Reading the interface of a minibinder against MsrB

The target is peptide methionine sulfoxide reductase MsrB from Escherichia fergusonii: MANKPSVDDLKENLSEMQFYVTQKHGTEPPYTGRLLHNKRDGVYRCLVCDTPLFNSQSKYDSGCGWPSFYEPVNENSIRYLTDLSHGMERIEIRCGHCDAHLGHVFPDGPQPTGERYCVNSASLSFTDEKSGDQIKG

The starting design is a 90-residue helical minibinder: NILKKAKEMKKYSGYSPERKEIQEYLISLAKIVDNSKDLEMKIKAAKLIDKALNYIKENYTEEEYSKYVEASKKMQKEVKKELKKLLKLR

Folding the sequences together gives this model.
């Protein structure tokens, strides 16, 4: 996207859950995300600004109830912040371009990175590499 | 081990986003406590687990969440026992 959309545009174009997750730092219920079990080859993009965030090749089944990736498409795509909420000390991840909330990253991921990017399906859209079809999370 | 206790506790988190996030956090830290070769990382992870379990004690009542709170107390006893051992190795 050339410009960050306004809050009013987001309310019109995002579902209630998508808005809650990306704009209100919300977490979708586990095992409900449309993209959780998506196995197609393609690119996972920020739902808000369309910036590429994760490649399907880094997606794996962690069993945690949310989409999981072991690395982003590049390190500048993700913004990292300390999150001390709810008695936990975690690293929140946001879209590096538009600051939409994505989820959290953990050090219990697989090789090659050892990292698990735990991302709300409702913060992502997916572009199928072969068909170009777009699926919003 | 600590990971086993975290997985037992997870059974009682249901589909609540908050409880599920806490359980994934505890499992991640428990792996560090059980499996890391870095003593200071194990100590830090154990302290973070204890802090998260205190949050549960302060914010969840036994009356409404009896099995979850009971499991968290059992895990906390094991984590405190393990932390004592780790501190003696320091």
């Amino acid at each position: 996207m050339a410009n960050k959309p306004s809050v009013d545009d987001l309310k019109e174009n995002l579902s209630e859950m998508q808005f809650y997750v990306t704009q209100k730092h919300g977490t979708e219920p586990p095992y409900t995300g449309r993209l959780l079990h998506n196995k197609r080859d393609g690119v996972y993009r920020c739902l808000v600004c369309d910036t590429p965030l994760f490649n399907s090749q880094s997606k794996y089944d962690s069993g945690c109830g949310w989409p999981s990736f072991y690395e982003p498409v590049n390190e500048n795509s993700i913004r990292y912040l300390t999150d001390l909420s709810h008695g936990m000390e975690r690293i929140e991840i946001r879209c590096g371009h538009c600051d939409a909330h994505l989820g959290h990253v953990f050090p219990d991921g697989p090789q090659p990175t050892g990292e698990r990017y735990c991302v709300n399906s409702a913060s992502l859209s997916f572009t199928d590499e072969k068909s170009g079809d777009q699926i919003k999370g | 081990n600590i990971l086993k206790k975290a997985k037992e506790m997870k059974k009682y988190s249901g589909y609540s986003p908050e409880r599920k996030e806490i359980q994934e956090y505890l499992i991640s830290l428990a792996k560090i406590v059980d499996n890391s070769k870095d003593l200071e990382m194990k100590i830090k992870a154990a302290k973070l687990i204890d802090k998260a379990l205190n949050y549960i004690k302060e914010n969840y009542t036994e009356e409404e969440y009896s099995k979850y709170v009971e499991a968290s107390k059992k895990m906390q006893k094991e984590v405190k026992k393990e932390l004592k051992k780790l501190l003696k190795l320091r």

The site is made mostly of target loops. The binder's second helix sets K20 against target P30 and W66, E21 against target T27 and R90, and E24 against target C64. Further along, binder Y25 lies on target M88, E89 and R90, while binder S28 and K31 meet target D108. From the third helix, L48 and Y55 reach the target loop spanning H86 to E89.

All structures and binding outcomes here are computed predictions, not measurements. Each trial alters the baseline, meaning the best design so far, and is compared with it.

Trial 1. Is predicted binding lost with E24D?

Result: Yes, it declines sharply. In the baseline, this second-helix glutamate rests against target C64. Aspartate keeps the negative charge but is one carbon shorter, and the variant cannot be placed reliably on the target. Reach seems to matter here, since charge alone is not enough.

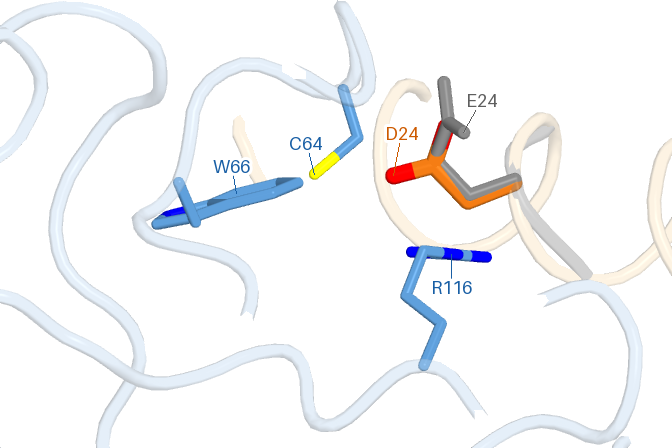
E24D laid onto the baseline pose near target C64, W66 and R116, with the old side chain gray, the new one orange and target residues blue. Each close-up shows one of several predicted models, with close polar atoms joined by dashes; the text goes by what most predictions agree on, which may be fewer bonds.

Trial 2. Should E24D with Y25R be considered a predicted gain-of-binding variant?

Result: No, it is predicted to lose binding heavily. Besides shortening the residue beside target C64, it removes a tyrosine that lies on target M88, E89 and R90 and hydrogen bonds to the E89 backbone. No dependable pose emerges, and this trial cannot divide the blame between the changes.

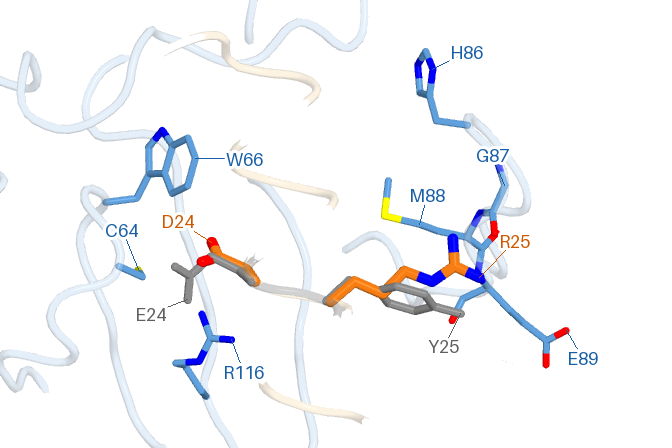
E24D and Y25R laid onto the baseline pose, with target C64, W66, M88, E89 and R116.

Trial 3. Relative to the baseline, would L48Y be expected to raise or lower binding?

Result: Lower it, according to the prediction. This third-helix leucine touches target E89. Tyrosine keeps that contact and adds a hydrogen bond to the same residue, so the contacts do not explain the loss. An extra hydrogen bond is no guarantee of a better design.

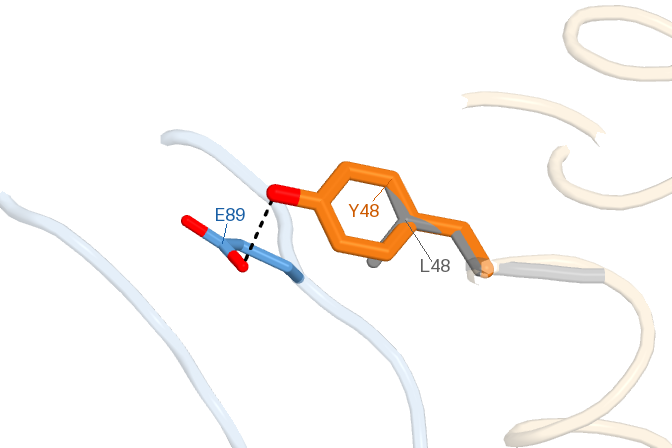
L48Y beside target E89.

Trial 4. Does Y25R alone improve predicted binding, or is it a liability?

Result: It is a severe liability in the model. Even with binder E24 intact, the variant has no convincing bound arrangement. Arginine is long and can donate hydrogen bonds, but it probably cannot stand in for an aromatic ring along target M88 to R90. It would also bring positive charge near target R90.

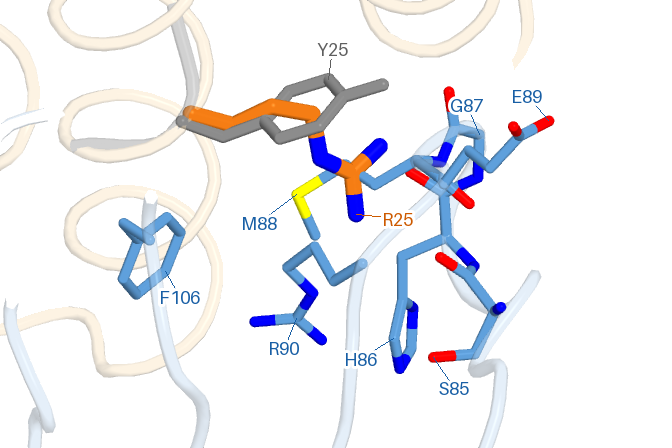
Y25R laid onto the baseline pose, with target S85 through R90 and F106.

Trial 5. Could Y25L with K31Y boost the binder's predicted affinity?

Result: No, computed binding falls steeply. Leucine keeps position 25 hydrophobic but lacks the ring and hydroxyl. Further along the second helix, tyrosine cannot supply the salt bridge that K31 makes with target D108. Either loss could contribute, and the pose is too uncertain to say more.

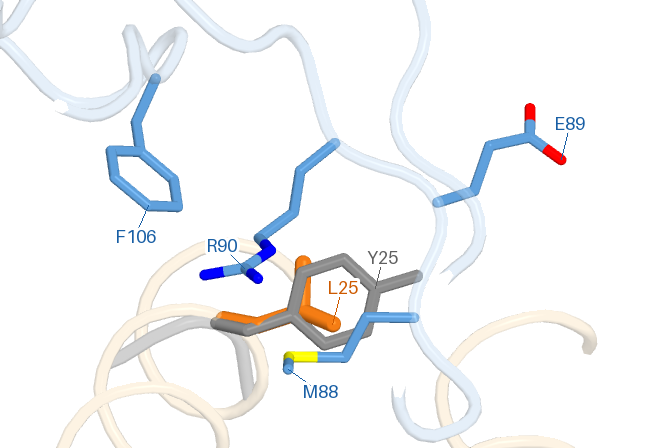
Y25L laid onto the baseline pose near target M88, E89, R90 and F106.

Trial 6. Is predicted binding lost with L48A?

Result: No, it is gained, and L48A enters the baseline. Leucine leans on target E89, whereas alanine makes no lasting contact with the target. Losing a contact does not itself explain a gain, though a smaller residue may let this version of the binder settle more comfortably.

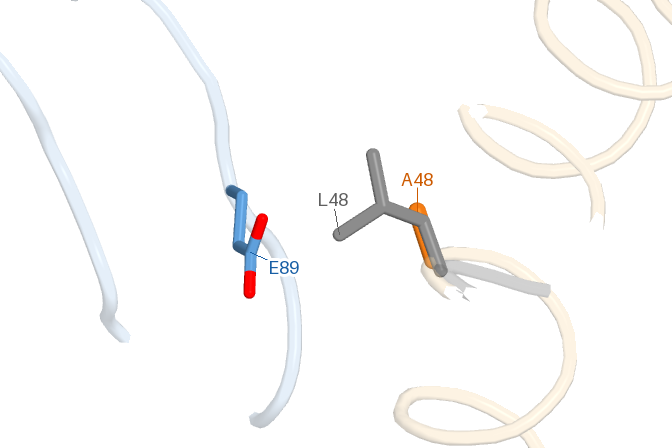
L48A beside target E89.

Trial 7. With A48 in place, should E24D be considered a predicted gain-of-binding variant?

Result: No, the predicted loss is again large. In this baseline, binder E24 sits against target C64, W66 and F106 and forms a salt bridge with target R116. With aspartate, no trustworthy pose remains. The shorter chain plausibly cannot carry its charge far enough past the aromatic residues to meet the arginine.

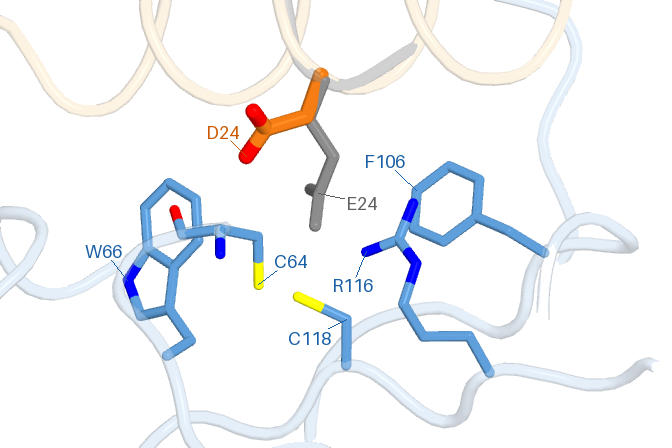
E24D laid onto the baseline pose among target C64, W66, F106, R116 and C118.

Trial 8. Would Y25D be expected to raise or lower binding relative to the baseline?

Result: Lower it greatly, the prediction says. Aspartate offers little surface to replace the tyrosine's packing on target M88 to R90, and the binder's placement becomes uncertain. Both charges now fare badly at position 25, which points to the missing tyrosine as the shared problem.

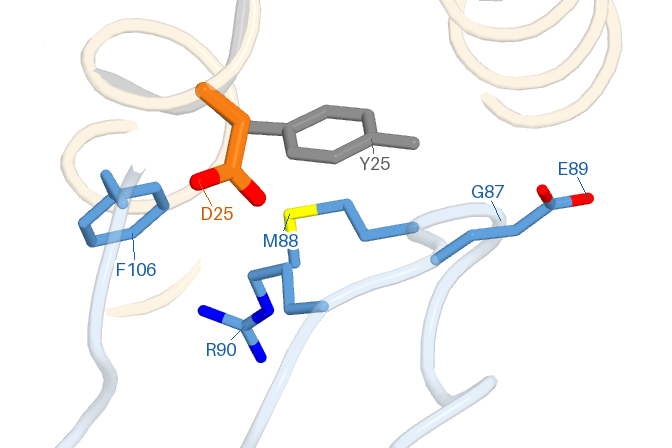
Y25D laid onto the baseline pose near target G87 through R90 and F106.

Trial 9. On the A48 baseline, does Y25R improve predicted binding, or is it a liability?

Result: It remains a major predicted liability. The baseline tyrosine still covers target M88 to R90 and bonds to the E89 backbone, and arginine again leaves the pose unresolved. The change in the third helix has not made this tyrosine dispensable.

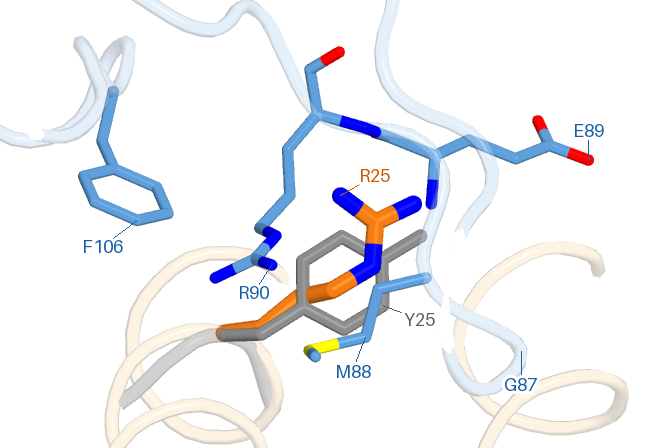
Y25R laid onto the A48 baseline's pose, with target G87 through R90 and F106.

Trial 10. Could E24Y boost the modelled affinity?

Result: No, it is predicted to reduce binding drastically. An aromatic ring might seem a good neighbour for target W66 and F106, but the variant finds no reliable seat. Tyrosine gives up the charge that pairs with target R116, and it may be too bulky for the space.

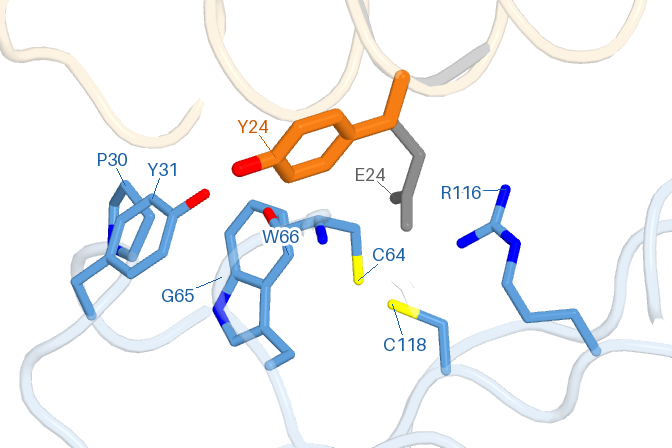
E24Y laid onto the baseline pose near target P30, Y31, C64, W66, R116 and C118.

Trial 11. Is predicted binding lost with K10M and E21A together?

Result: Yes, it declines a great deal. Binder K10, in the first helix, only grazes target G63, and methionine there holds no steady contact. Binder E21 hydrogen bonds to target T27 and forms a salt bridge with target R90. Alanine can do neither, and the binder adopts a different pose, with A21 against target Y80, L81, T82 and I91. Losing the glutamate's anchoring is the likelier cause, although neither change is tested alone.

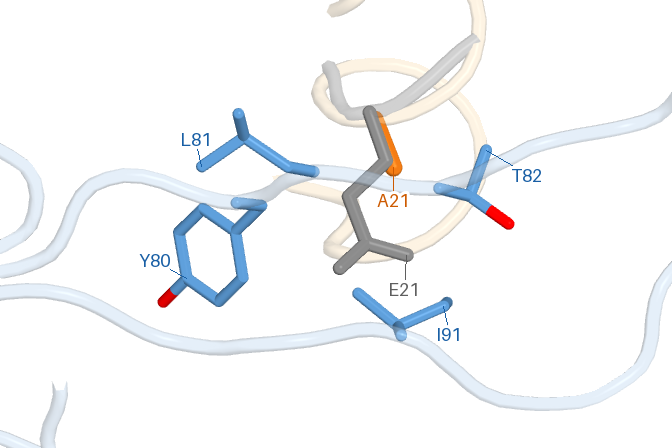
E21A with the baseline binder laid onto the variant's pose, near target Y80, L81, T82 and I91.

Trial 12. Should Y25H be considered a predicted gain-of-binding variant?

Result: No, modelled binding is far weaker. Histidine is aromatic and can hydrogen bond, yet it yields no credible pose. Being smaller and more polar than tyrosine, it probably cannot both cover target M88 to R90 and reach the E89 backbone.

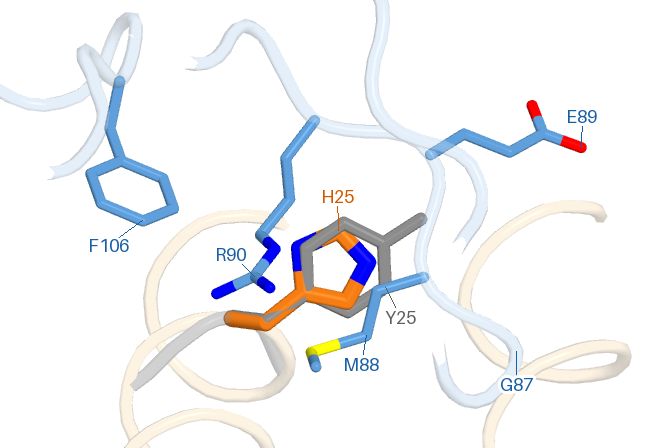
Y25H laid onto the baseline pose beside target G87 through R90 and F106.

Trial 13. Relative to the baseline, would K20W be expected to raise or lower binding?

Result: Raise it, by the prediction, so W20 joins A48 in the baseline. The second-helix lysine touches target P30 and W66. Tryptophan keeps both and extends over target E28 and P29. Proline rings pack well against broad aromatic faces, which likely explains the gain. The pose also shifts, and binder E24 loses its contact with target C64.

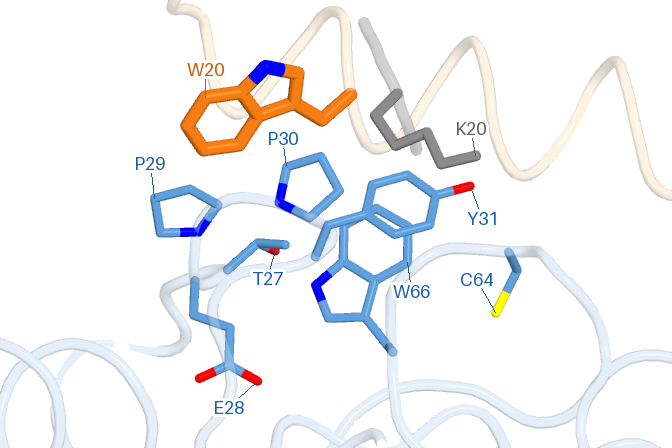
K20W with target T27 through Y31, C64 and W66.

Trial 14. Does E24M improve predicted binding, or is it a liability?

Result: It is predicted to be a liability. Binder E24 now lies against target W66, F106 and C118 while pairing with target R116. Methionine trades all of this for a contact with target C64. It has length and flexibility but no charge, so together with the aspartate trials it suggests that position 24 needs both reach and charge.

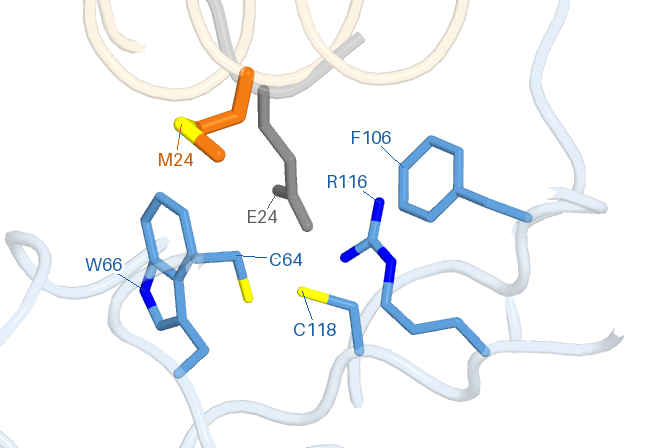
E24M among target C64, W66, F106, R116 and C118.

Trial 15. Could S28Y boost the computed affinity?

Result: No, it is expected to reduce binding. This second-helix serine touches target F106 and hydrogen bonds to target D108. Tyrosine spreads over target F106, P107 and D108 but loses the hydrogen bond, and the pose shifts. Binder Y15 picks up target P30, while binder W20 leaves target E28 and P29 and binder E24 leaves target W66. The added bulk appears to buy local packing at the expense of the fit elsewhere.

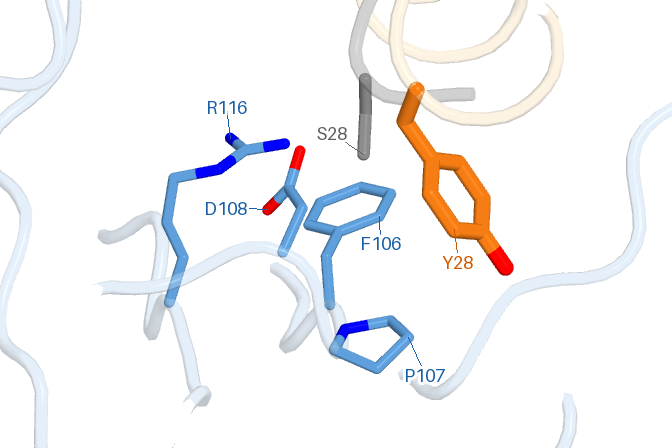
S28Y beside target F106, P107, D108 and R116.

Trial 16. Is predicted binding lost with A48L and A52Q together?

Result: No, it is gained, and both third-helix changes are carried forward. Leucine returns to its contact with target E89. Where binder A52 only brushes target G87, glutamine hydrogen bonds to the backbone of target H86 and M88. Binder K51 also gains a salt bridge with target E89. An amide suits exposed loop backbone, and leucine fared worse than alanine earlier, so Q52 is a tempting explanation. However, no variant isolates it, and the credit belongs to the pair.

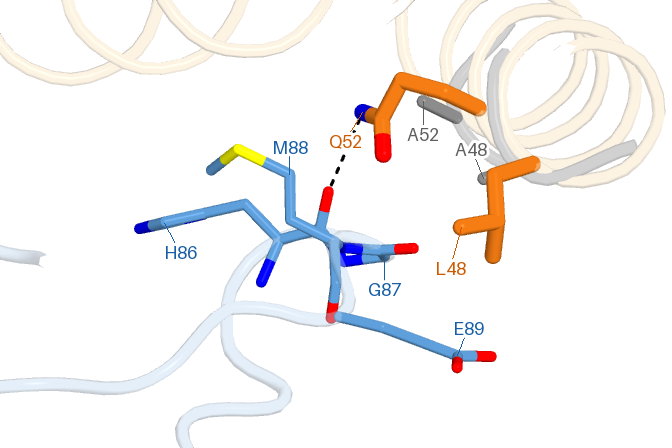
A48L and A52Q beside target H86, G87, M88 and E89.

The best design overall comes from trial 16. It differs from the start by K20W and A52Q and is predicted to bind far better, with a confidently modelled interface.

Its sequence is: NILKKAKEMKKYSGYSPERWEIQEYLISLAKIVDNSKDLEMKIKAAKLIDKQLNYIKENYTEEEYSKYVEASKKMQKEVKKELKKLLKLR

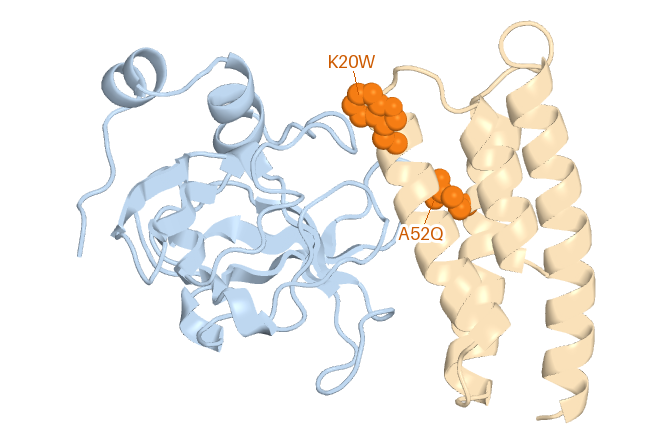
The whole final complex, with the target pale blue, the binder pale orange and the side chains changed by K20W and A52Q as orange spheres.

Against this target, the predictions favor a second helix that carries most of the interface. They favor tryptophan at binder position 20, spread over target E28 to P30 and W66, and glutamate at 24, reaching past target W66 and F106 to R116. Position 25 calls for tyrosine, lying on target M88 and R90 and bonding to the E89 backbone. A small polar serine suits position 28, beside target D108. Glutamate at 21, paired with target T27 and R90, also looks worth keeping, though that evidence comes from a double change.

On the third helix, the predictions favor glutamine at 52 together with leucine at 48, engaging the target's H86 to E89 loop alongside binder K51 and Y55. Leucine is not essential in itself, since alanine does better on the starting design. The predictions argue against shortening or neutralizing binder E24, replacing binder Y25 with a charged or smaller residue, and putting a bulky tyrosine at binder position 28 or 48, even where it adds a local contact.